# Redesigning an antibody Fv against translation initiation factor IF-1 2

The target was translation initiation factor IF-1 2: MAKDDVIQMQGEVIENLPNATFRVKLENGHVVLGHISGKMRMHYIRILPGDKVTVELTPYDLSRARIVFRAK

The starting Fv, numbered sequentially along each chain, was: VH: QVQLQQSGPRLVRPSQTLSLTCAISGDSVSNDDYYWSWIRQSPSRGLEWLGRTQLLSPYVDDYAVSVKSRITVNPDTSRNQFTLQLNSVTPEDTALYYCARLPNRKGGSAATFDYWGQGTLVTVSS VL: QSALTQPASVSGSPGQSITISCTGTSSDGVILSVASWYQQHPDKAPKVLLYEVSKRPSGVSSRFSGSKSGNTASLTISGLQAEDQADYHCSSLTRNIQIVFGGGTKLTVL

Predicted structure:
């Protein structure tokens, strides 16, 4: 799978939403609807407002991102 | 059919605020599938993206790094339009200003401006 | 590096094919899979020719085609015609979600 299409950014969770989704504000001010990765689900990672996260977006849809890492 | 109609003054003095308006017909400024953007063009810098806004994904006001400290793009649902405010202008801000629509979701790319306004030449001079 | 590099000018004769390059020079990483191309005639707003490298909007001639390889996107105009004389701009997205344009290419039809 080519990785040159993935945009990786840091962000902060501003709101928890239903179905393990989250509103995330990225470091450049861009706001996305985040969902947790399968890897994080397998490890039962909880995400709360204020948490610093790493997300992955595609250039084809800037409104949604995959949360792949939680800091701390 | 989407149309973007620009208005605003053509002469602005240095240190003042440049304000332009883009009225939308055939679509809504609150349409969540699109960003509403400003781009300018000058002989020295070519085409330069300035910023975009999207109403229904609240607070997504992405701006070009070069103008980020001076720019605001505001939607206005009651008039179905959006505005550009660029503070503290200098002669280097002299350019032909365009508004444009930018897809943000499936069915378009995040860097494709599909509809453009007619352009407004703004001169910054004392 | 936050810019795309295009040749300043290219020329061709009617009936020929020409290619305009657009090379990423940004340290922030230009994502060429979403590169777009615009045609701009004098005193007119740009008009999109291609998006996502090679996709044509409705109403754009199949004489315009696009490709990418490595860090370069290319616009090819086949069967060159006098009305193709215009400025051509590429654009794309960076990994920091900035939109960038190339410097533009003036096409002269001889």
């Amino acid at each position: 799978m080519a990785k040159d299409d993935v945009i990786q950014m840091q962000g902060e969770v501003i709101e928890n939403l239903p179905n393990a989704t989250f509103r995330v504000k990225l470091e450049n001010g861009h706001v996305v609807l985040g969902h947790i990765s399968g890897k994080m689900r397998m490890h039962y990672i909880r995400i709360l407002p204020g948490d610093k996260v790493t997300v992955e977006l595609t250039p084809y849809d800037l409104s949604r991102a995959r949360i792949v890492f939680r800091a701390k | 059919q989407v149309q973007l109609q620009q208005s605003g003054p053509r002469l602005v003095r240095p240190s003042q605020t440049l304000s332009l308006t883009c009225a939308i017909s055939g679509d809504s400024v609150s349409n969540d599938d699109y960003y509403w953007s400003w781009i300018r063009q000058s002989p020295s810098r070519g085409l330069e993206w300035l910023g975009r806004t999207q109403l229904l994904s609240p607070y997504v006001d992405d701006y070009a790094v070069s103008v980020k400290s001076r720019i605001t793009v505001n939607p206005d649902t009651s008039r179905n339009q959006f505005t550009l405010q660029l503070n503290s202008v200098t002669p280097e801000d002299t350019a032909l200003y365009y508004c444009a629509r930018l897809p943000n979701r499936k069915g378009g790319s995040a860097a494709t401006f599909d509809y453009w306004g007619q352009g407004t030449l703004v001169t910054v001079s004392s | 590096q936050s810019a795309l590099t295009q040749p300043a000018s290219v020329s061709g004769s009617p009936g020929q094919s020409i290619t305009i390059s657009c090379t990423g020079t940004s340290s922030d990483g230009v994502i060429l899979s979403v590169a777009s191309w615009y045609q701009q005639h004098p005193d007119k707003a740009p008009k999109v020719l291609l998006y996502e490298v090679s996709k044509r909007p409705s109403g754009v001639s199949s004489r315009f085609s696009g490709s990418k390889s490595g860090n370069t996107a290319s616009l090819t105009i086949s069967g060159l015609q006098a009305e193709d004389q215009a400025d051509y701009h590429c654009s794309s997205l960076t990994r920091n979600i900035q939109i960038v344009f190339g410097g533009g290419t003036k096409l002269t039809v001889l």

None of these antibodies was made or assayed, so every structure and binding outcome here is a prediction.

## Round 1: VL Glu52Leu

So here was the deal with VL Glu52Leu: it was predicted to bind about as well as the starting design. Glutamate at this CDR-L2 position rested against target Tyr60, and so did leucine, suggesting that the contact did not need a charge. The starting design remained the incumbent.

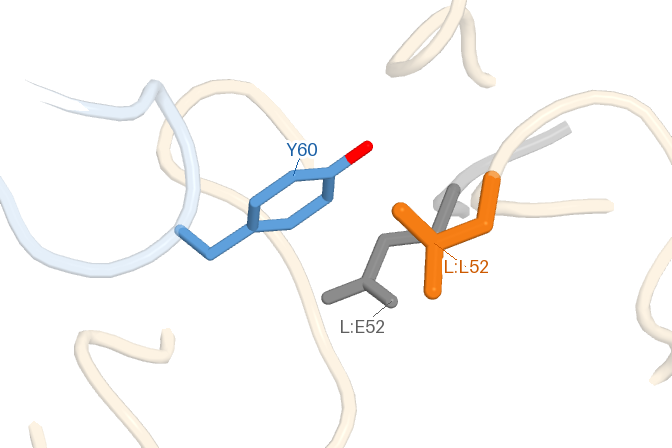
VL Glu52Leu beside target Tyr60, with the old side chain in gray, the new one in orange and the target in blue. The close-ups each come from a single predicted structure, whose polar contacts are dashed; the text follows the consensus of the predictions, so the two can differ.

## Round 2: VH Asn104Lys, VH Lys106Arg, VL Asn96Trp

What was modeled here was VH Asn104Lys and Lys106Arg with VL Asn96Trp, and the combination appeared to enhance binding. In CDR-H3, Asn104 had only grazed the target loop from Tyr60 to Ser63. VH Lys104 lay against Ser63 and formed a backbone-to-backbone hydrogen bond with target Leu62. VH Arg106 formed another with target Tyr60, where lysine had made no lasting contact.

In CDR-L3, Trp96 kept the backbone hydrogen bond to target Asn28 and added packing against Met9 and Glu27, as a broad ring can. Either loop could have supplied the gain. All three substitutions were carried forward.

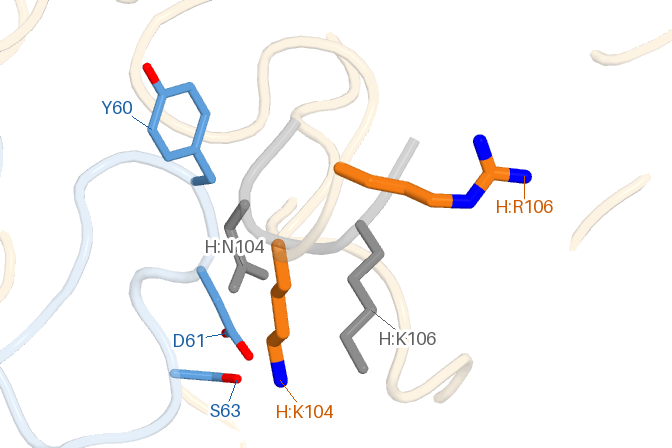
VH Asn104Lys and Lys106Arg with target Tyr60, Asp61 and Ser63.

## Round 3: VH Tyr35Arg, Leu56Gln, Ala110Lys

If tested, VH Tyr35Arg, Leu56Gln and Ala110Lys together would be expected to fall far behind the incumbent. VH Tyr35 had leaned on target His30, VH Leu56 had covered target Arg23 and Val31, and VH Ala110 had brushed target Pro59 and Leu62. The variant could not be placed reliably on the target and was dropped. Two long cations and an amide may have been too polar for these packing sites.

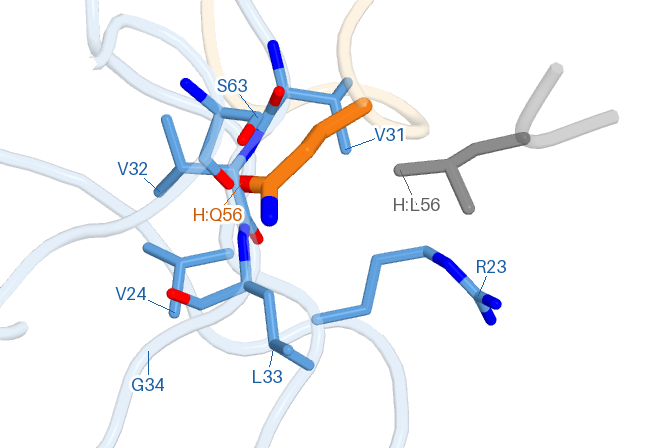
VH Leu56Gln, overlaid on the earlier design's pose, near target Arg23, Val31, Val32 and Leu33.

## Round 4: VH Leu56Gln, VL Arg95Val, VL Ile97Asn

The variant with VH Leu56Gln, VL Arg95Val and VL Ile97Asn was predicted to bind far worse. No convincing binding arrangement emerged, leaving only the old contacts as clues. VL Arg95 had skimmed target Ile7 and Met9, whereas VL Ile97 had nestled among target Met9, His30 and Leu62. Asparagine probably suited that greasy patch poorly, although Leu56Gln was again a suspect. The incumbent stayed.

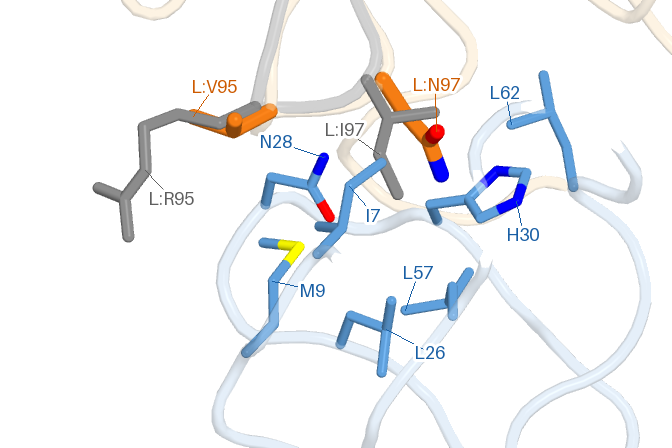
VL Ile97Asn and Arg95Val, overlaid on the earlier design's pose, near target Ile7, Met9, His30 and Leu62.

## Round 5: VH Gln54Lys, VH Asp61Asn, VL Val34Thr

Modeled together, VH Gln54Lys, VH Asp61Asn and VL Val34Thr appeared to impair binding. VH position 54 hardly reached target His30 and Val31 with either side chain, and VH Asn61 gave up aspartate's contact with target Gly29. VL Val34 had touched target Pro59 and Tyr60, but the more polar threonine kept only Pro59. Elsewhere, contacts with target Arg23 and Ser63 disappeared. These losses may have added up, and the set was discarded.

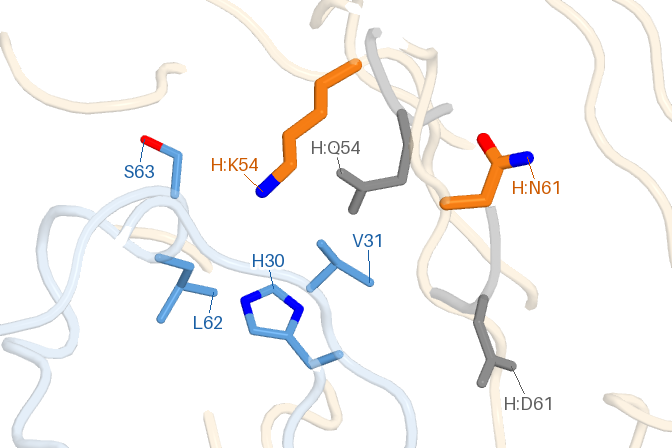
VH Gln54Lys and Asp61Asn, with the old binder overlaid on the new pose, near target His30, Val31, Leu62 and Ser63.

## Round 6: VH Val60Ala

In a test, VH Val60Ala would be expected to come out ahead of the incumbent. There, this CDR-H2 valine had no stable contact, yet the smaller alanine settled against target Val31. Its neighbors gained too: VH Ser57 met Val31, VH Asp61 formed a salt bridge with target Lys25, and VH Leu56 traded packing on target Arg23 for a backbone hydrogen bond. Trimming the side chain probably let the loop seat better. Ala60 was kept.

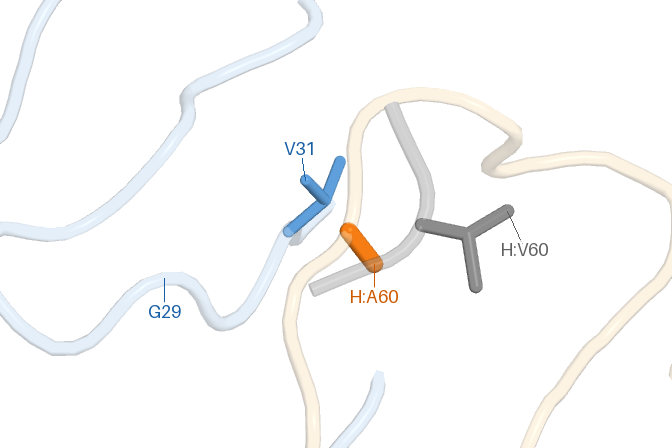
VH Val60Ala with target Gly29 and Val31.

## Round 7: VH Pro103Ala, Gly107Asp, Asp114Gly

Here was the deal with VH Pro103Ala, Gly107Asp and Asp114Gly: predicted binding got worse. None of these CDR-H3 positions had held the target steadily, and afterward only Ala103 grazed it, at Leu62. VH Arg105 lost a salt bridge to target Asp61 and VH Leu56 lost its bond to target Arg23, while new contacts formed with target Val31 and Tyr60. Exchanging prolines and glycines may have reshaped the loop. The substitutions were not kept.

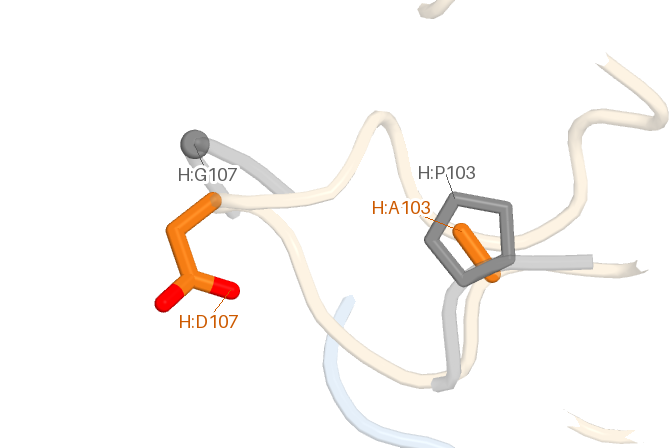
VH Pro103Ala and Gly107Asp, with no target residue near enough to draw.

## Round 8: VH Tyr35Thr

What was modeled this time was VH Tyr35Thr alone, and it appeared to impair binding severely. The CDR-H1 tyrosine had pressed against target His30 and Leu62 and hydrogen-bonded to the Leu62 backbone. With threonine, no dependable pose was found. Threonine has a hydroxyl but lacks the ring and its reach, which were probably what the site needed. Tyr35 stayed.

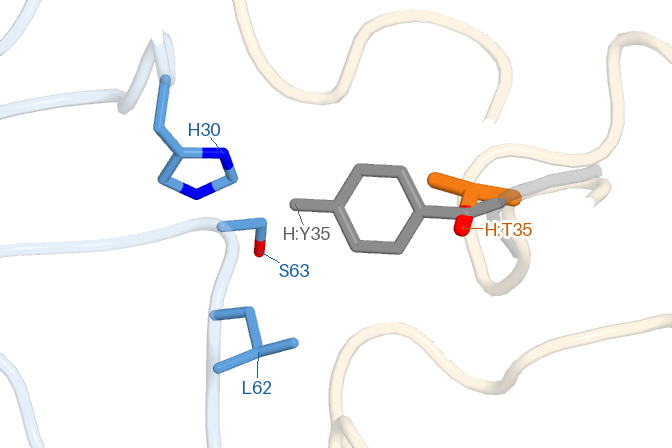
VH Tyr35Thr, overlaid on the earlier design's pose, with target His30, Leu62 and Ser63.

## Round 9: VH Gln54Ser, VH Ala110Leu, VL Leu93Asp

A design with VH Gln54Ser, VH Ala110Leu and VL Leu93Asp was expected to trail the incumbent badly. VH Gln54 had scarcely touched target Val31, but VH Ala110 and VL Leu93 had both met target Leu62, with Leu93 also covering target Pro59. The variant had no trustworthy pose and was rejected. Burying a carboxylate on that nonpolar patch, or crowding it with a new leucine, could explain why.

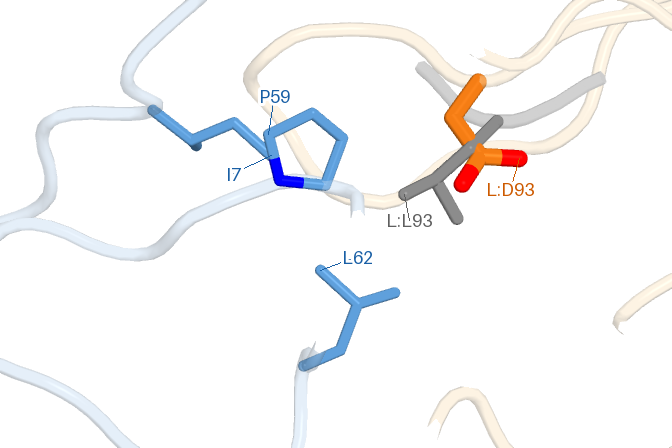
VL Leu93Asp with target Ile7, Pro59 and Leu62.

## Round 10: VH Gln54Ile, VL Ile31Arg, VL Leu93Trp

For VH Gln54Ile with VL Ile31Arg and Leu93Trp, the prediction was much weaker binding. Unlike the marginal VH Gln54, both VL residues had sat against target Pro59, with Ile31 also reaching target Ile7 and Leu93 reaching target Leu62. Charge and bulk may have spoiled this hydrophobic fit, though the new complex was too uncertain to show it. The incumbent held.

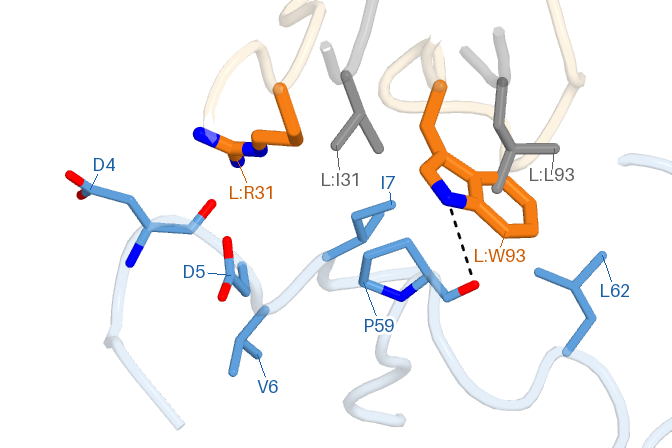
VL Ile31Arg and Leu93Trp with target Asp4 through Ile7, Pro59 and Leu62.

## Round 11: VH Ser57Gly, VH Tyr59Arg, VL Ile97Leu

In the model, VH Ser57Gly, VH Tyr59Arg and VL Ile97Leu appeared to weaken binding. VH Gly57 lost serine's contact with target Val31 and only brushed Arg23. VH Tyr59 had lain against target Ile14 and Arg23 with a backbone hydrogen bond to Lys25. Arginine kept none of this, perhaps repelled by those basic residues.

VL Leu97 retained target Met9 and His30 but exchanged Leu62 for Ile7. The salt bridge to target Lys25 and hydrogen bonds to Asn28 and Gly29 also vanished. Nothing was carried forward.

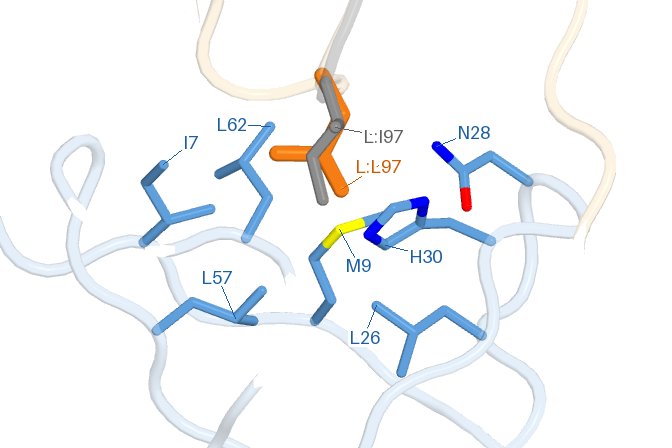
VL Ile97Leu near target Ile7, Met9, His30 and Leu62.

## Round 12: VH Ser57Thr

If tested, VH Ser57Thr would be expected to finish level with the incumbent. Threonine lost serine's contact with target Val31, and VH Leu56 lost its backbone bond to target Arg23. Neither interaction seemed to be essential here. Serine was retained.

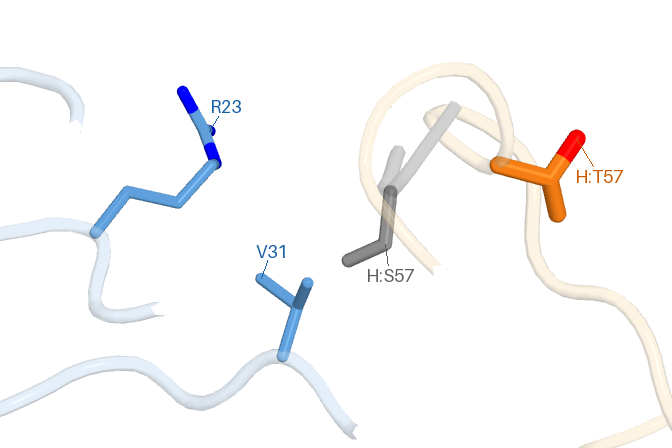
VH Ser57Thr with target Arg23 and Val31.

## Round 13: VH Leu56Ile, VH Tyr59Asp, VL Trp96Gln

The story with VH Leu56Ile, VH Tyr59Asp and VL Trp96Gln was that predicted binding stayed about the same. VH Ile56 only grazed target Arg23, losing the hydrogen bond. VH Asp59 and VL Gln96 shed their predecessors' aromatic packing but kept the backbone bonds to target Lys25 and Asn28, respectively, and VH Asp61 gained contact with target Gly29.

The contacts did not fully explain this tolerance, though an acid near target Arg23 and Lys25 may have compensated. The incumbent was unchanged.

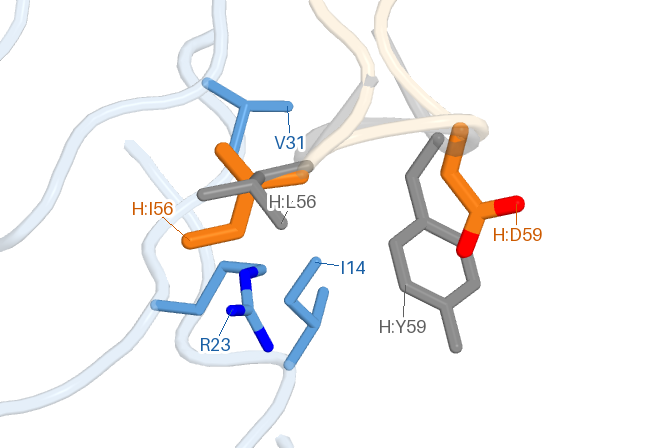
VH Tyr59Asp and Leu56Ile with target Ile14, Arg23 and Val31.

## Round 14: VH Tyr59Arg, Ala60Thr, Gly108Pro

When VH Tyr59Arg, Ala60Thr and Gly108Pro were modeled, they appeared to reduce binding. Arginine again lost the tyrosine's hold on target Ile14, Arg23 and Lys25. VH Thr60 still met target Val31, while VH Pro108 lost glycine's faint touch on target Tyr60. VH Leu56 and Ser57 also let go of target Arg23 and Val31. Arg59 was a plausible culprit but was never tried alone. The set was dropped.

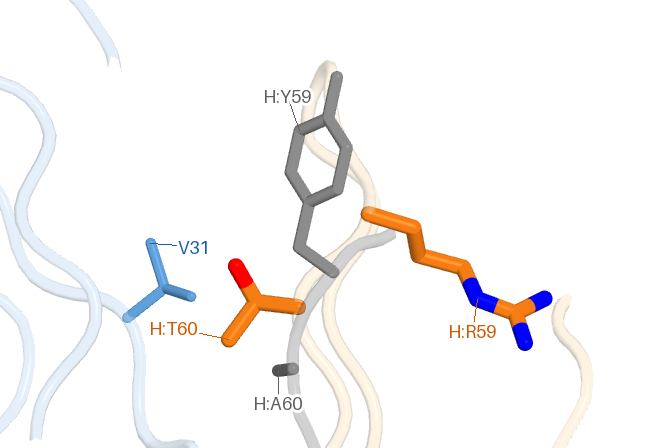
VH Tyr59Arg and Ala60Thr, with the old binder overlaid on the new pose, beside target Val31.

## Round 15: VL Ser33Asn, Leu93Tyr, Ile97Val

Put to a test, VL Ser33Asn, Leu93Tyr and Ile97Val would be expected to land far behind the incumbent. VL Ser33 had hydrogen-bonded to target Asp5 and Tyr60, while the two aliphatic residues had together covered target Met9, His30, Pro59 and Leu62. Enlarging two side chains and shortening the third may have upset a close fit. The variant's placement was unresolved, and it was set aside.

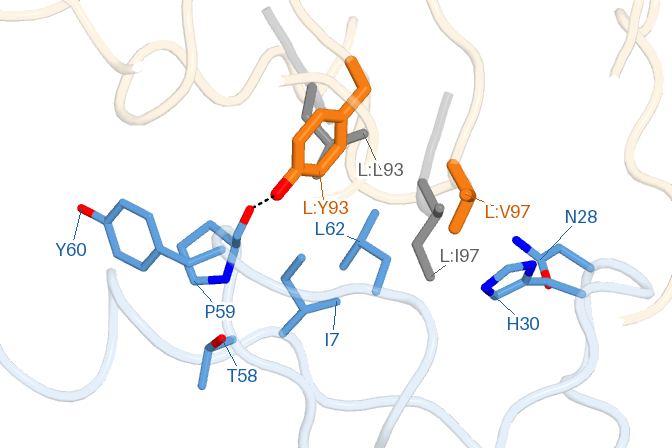
VL Ile97Val and Leu93Tyr near target Ile7, His30, Pro59 and Leu62.

## Round 16: VH Gln54Tyr, Leu55Tyr, Pro58Asp

So here was the deal with VH Gln54Tyr, Leu55Tyr and Pro58Asp: the variant was predicted to bind better. Where glutamine had hardly reached target Val31, VH Tyr54 packed against it and hydrogen-bonded to both its backbone and target His30. VH Asp58 added a backbone hydrogen bond to target Arg23, which proline had not made. VH position 55 had no steady contact before or after.

The rest of CDR-H2 shifted. VH Leu56 gained target Val32 and Leu33, VH Ser57 moved from target Val31 to Leu17, and VH Tyr59 released target Ile14 and Lys25. Tyr54, with its ring and hydroxyl, offered an appealing explanation, but no variant isolated it. All three substitutions joined the incumbent.

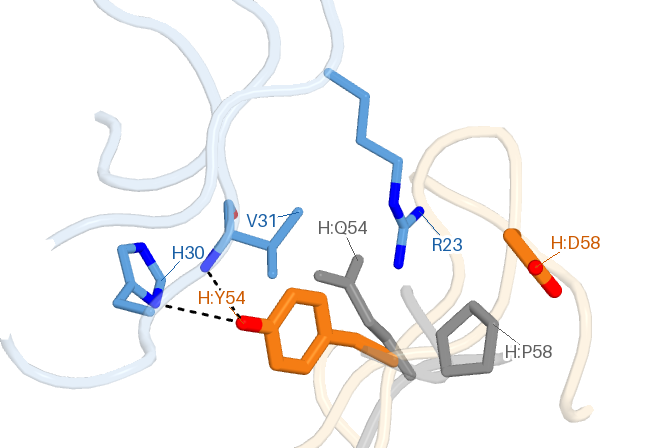
VH Gln54Tyr and Pro58Asp with target Arg23, His30 and Val31.

## Round 17: VH Tyr54Ser, VL Val34Trp, VL Leu93Ile

What was modeled here was VH Tyr54Ser with VL Val34Trp and Leu93Ile, and binding appeared to suffer greatly. No reliable complex emerged. Serine was probably too short to keep tyrosine's bonds to target His30 and Val31. Tryptophan may have crowded valine's spot against target Pro59 and Tyr60, and isoleucine's different branching may have fitted Pro59 and Leu62 less well. The incumbent stood.

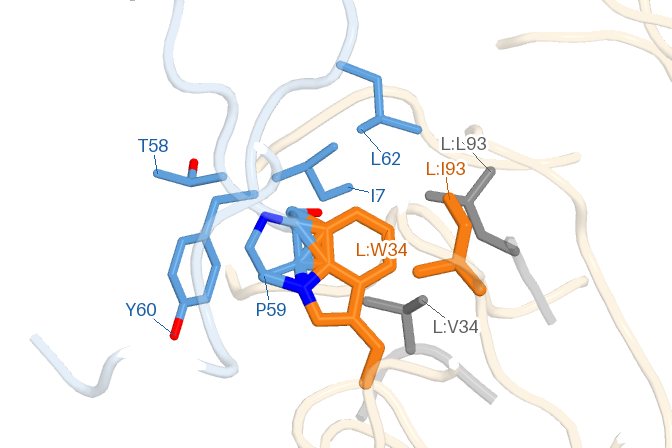
VL Val34Trp and Leu93Ile near target Pro59, Tyr60 and Leu62.

## The resulting design

The best design came from round 16 and was predicted to bind far better than the start, with a confidently modeled interface. It carried VH Gln54Tyr, Leu55Tyr, Pro58Asp, Val60Ala, Asn104Lys and Lys106Arg, plus VL Asn96Trp.

Its sequence was: VH: QVQLQQSGPRLVRPSQTLSLTCAISGDSVSNDDYYWSWIRQSPSRGLEWLGRTYYLSDYADDYAVSVKSRITVNPDTSRNQFTLQLNSVTPEDTALYYCARLPKRRGGSAATFDYWGQGTLVTVSS VL: QSALTQPASVSGSPGQSITISCTGTSSDGVILSVASWYQQHPDKAPKVLLYEVSKRPSGVSSRFSGSKSGNTASLTISGLQAEDQADYHCSSLTRWIQIVFGGGTKLTVL

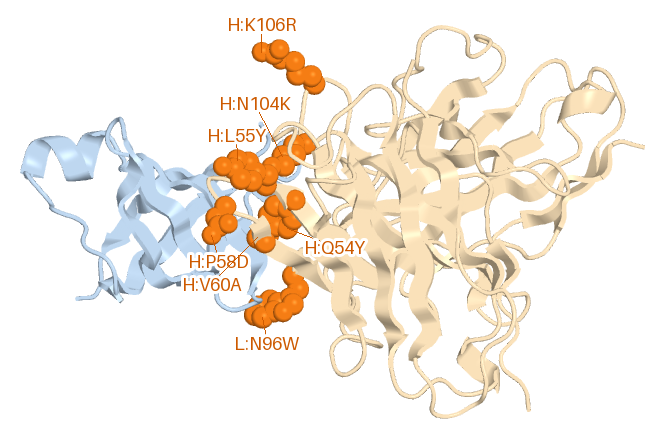
The whole final complex, with the target pale blue, the binder pale orange and the side chains that differ from the start as orange spheres.

## What this target wants from a binder

Around target His30 and Val31, the predictions favored tyrosine at VH 35 and a small alanine at VH 60, each supported by a single substitution. Tyrosine at VH 54 was favored as part of a group. Improved designs also gained backbone hydrogen bonds from CDR-H2 to target Arg23 and from CDR-H3 to the target loop around Tyr60.

Over target Ile7, Met9, Pro59 and Leu62, the predictions favored keeping the aliphatic VL residues Ile31, Val34, Leu93 and Ile97, with VL Ser33 supplying hydrogen bonds alongside. Every variant that altered this group fared worse, even with conservative replacements, although each carried several substitutions. VL 52, VL 96 and VH 57 were more forgiving.

The predictions argued most directly against shrinking VH Tyr35. On evidence from combinations only, they also disfavored charge or bulk in the VL hydrophobic cluster, larger residues at VH 110, glutamine at VH 56, and arginine at VH 59 near target Arg23 and Lys25.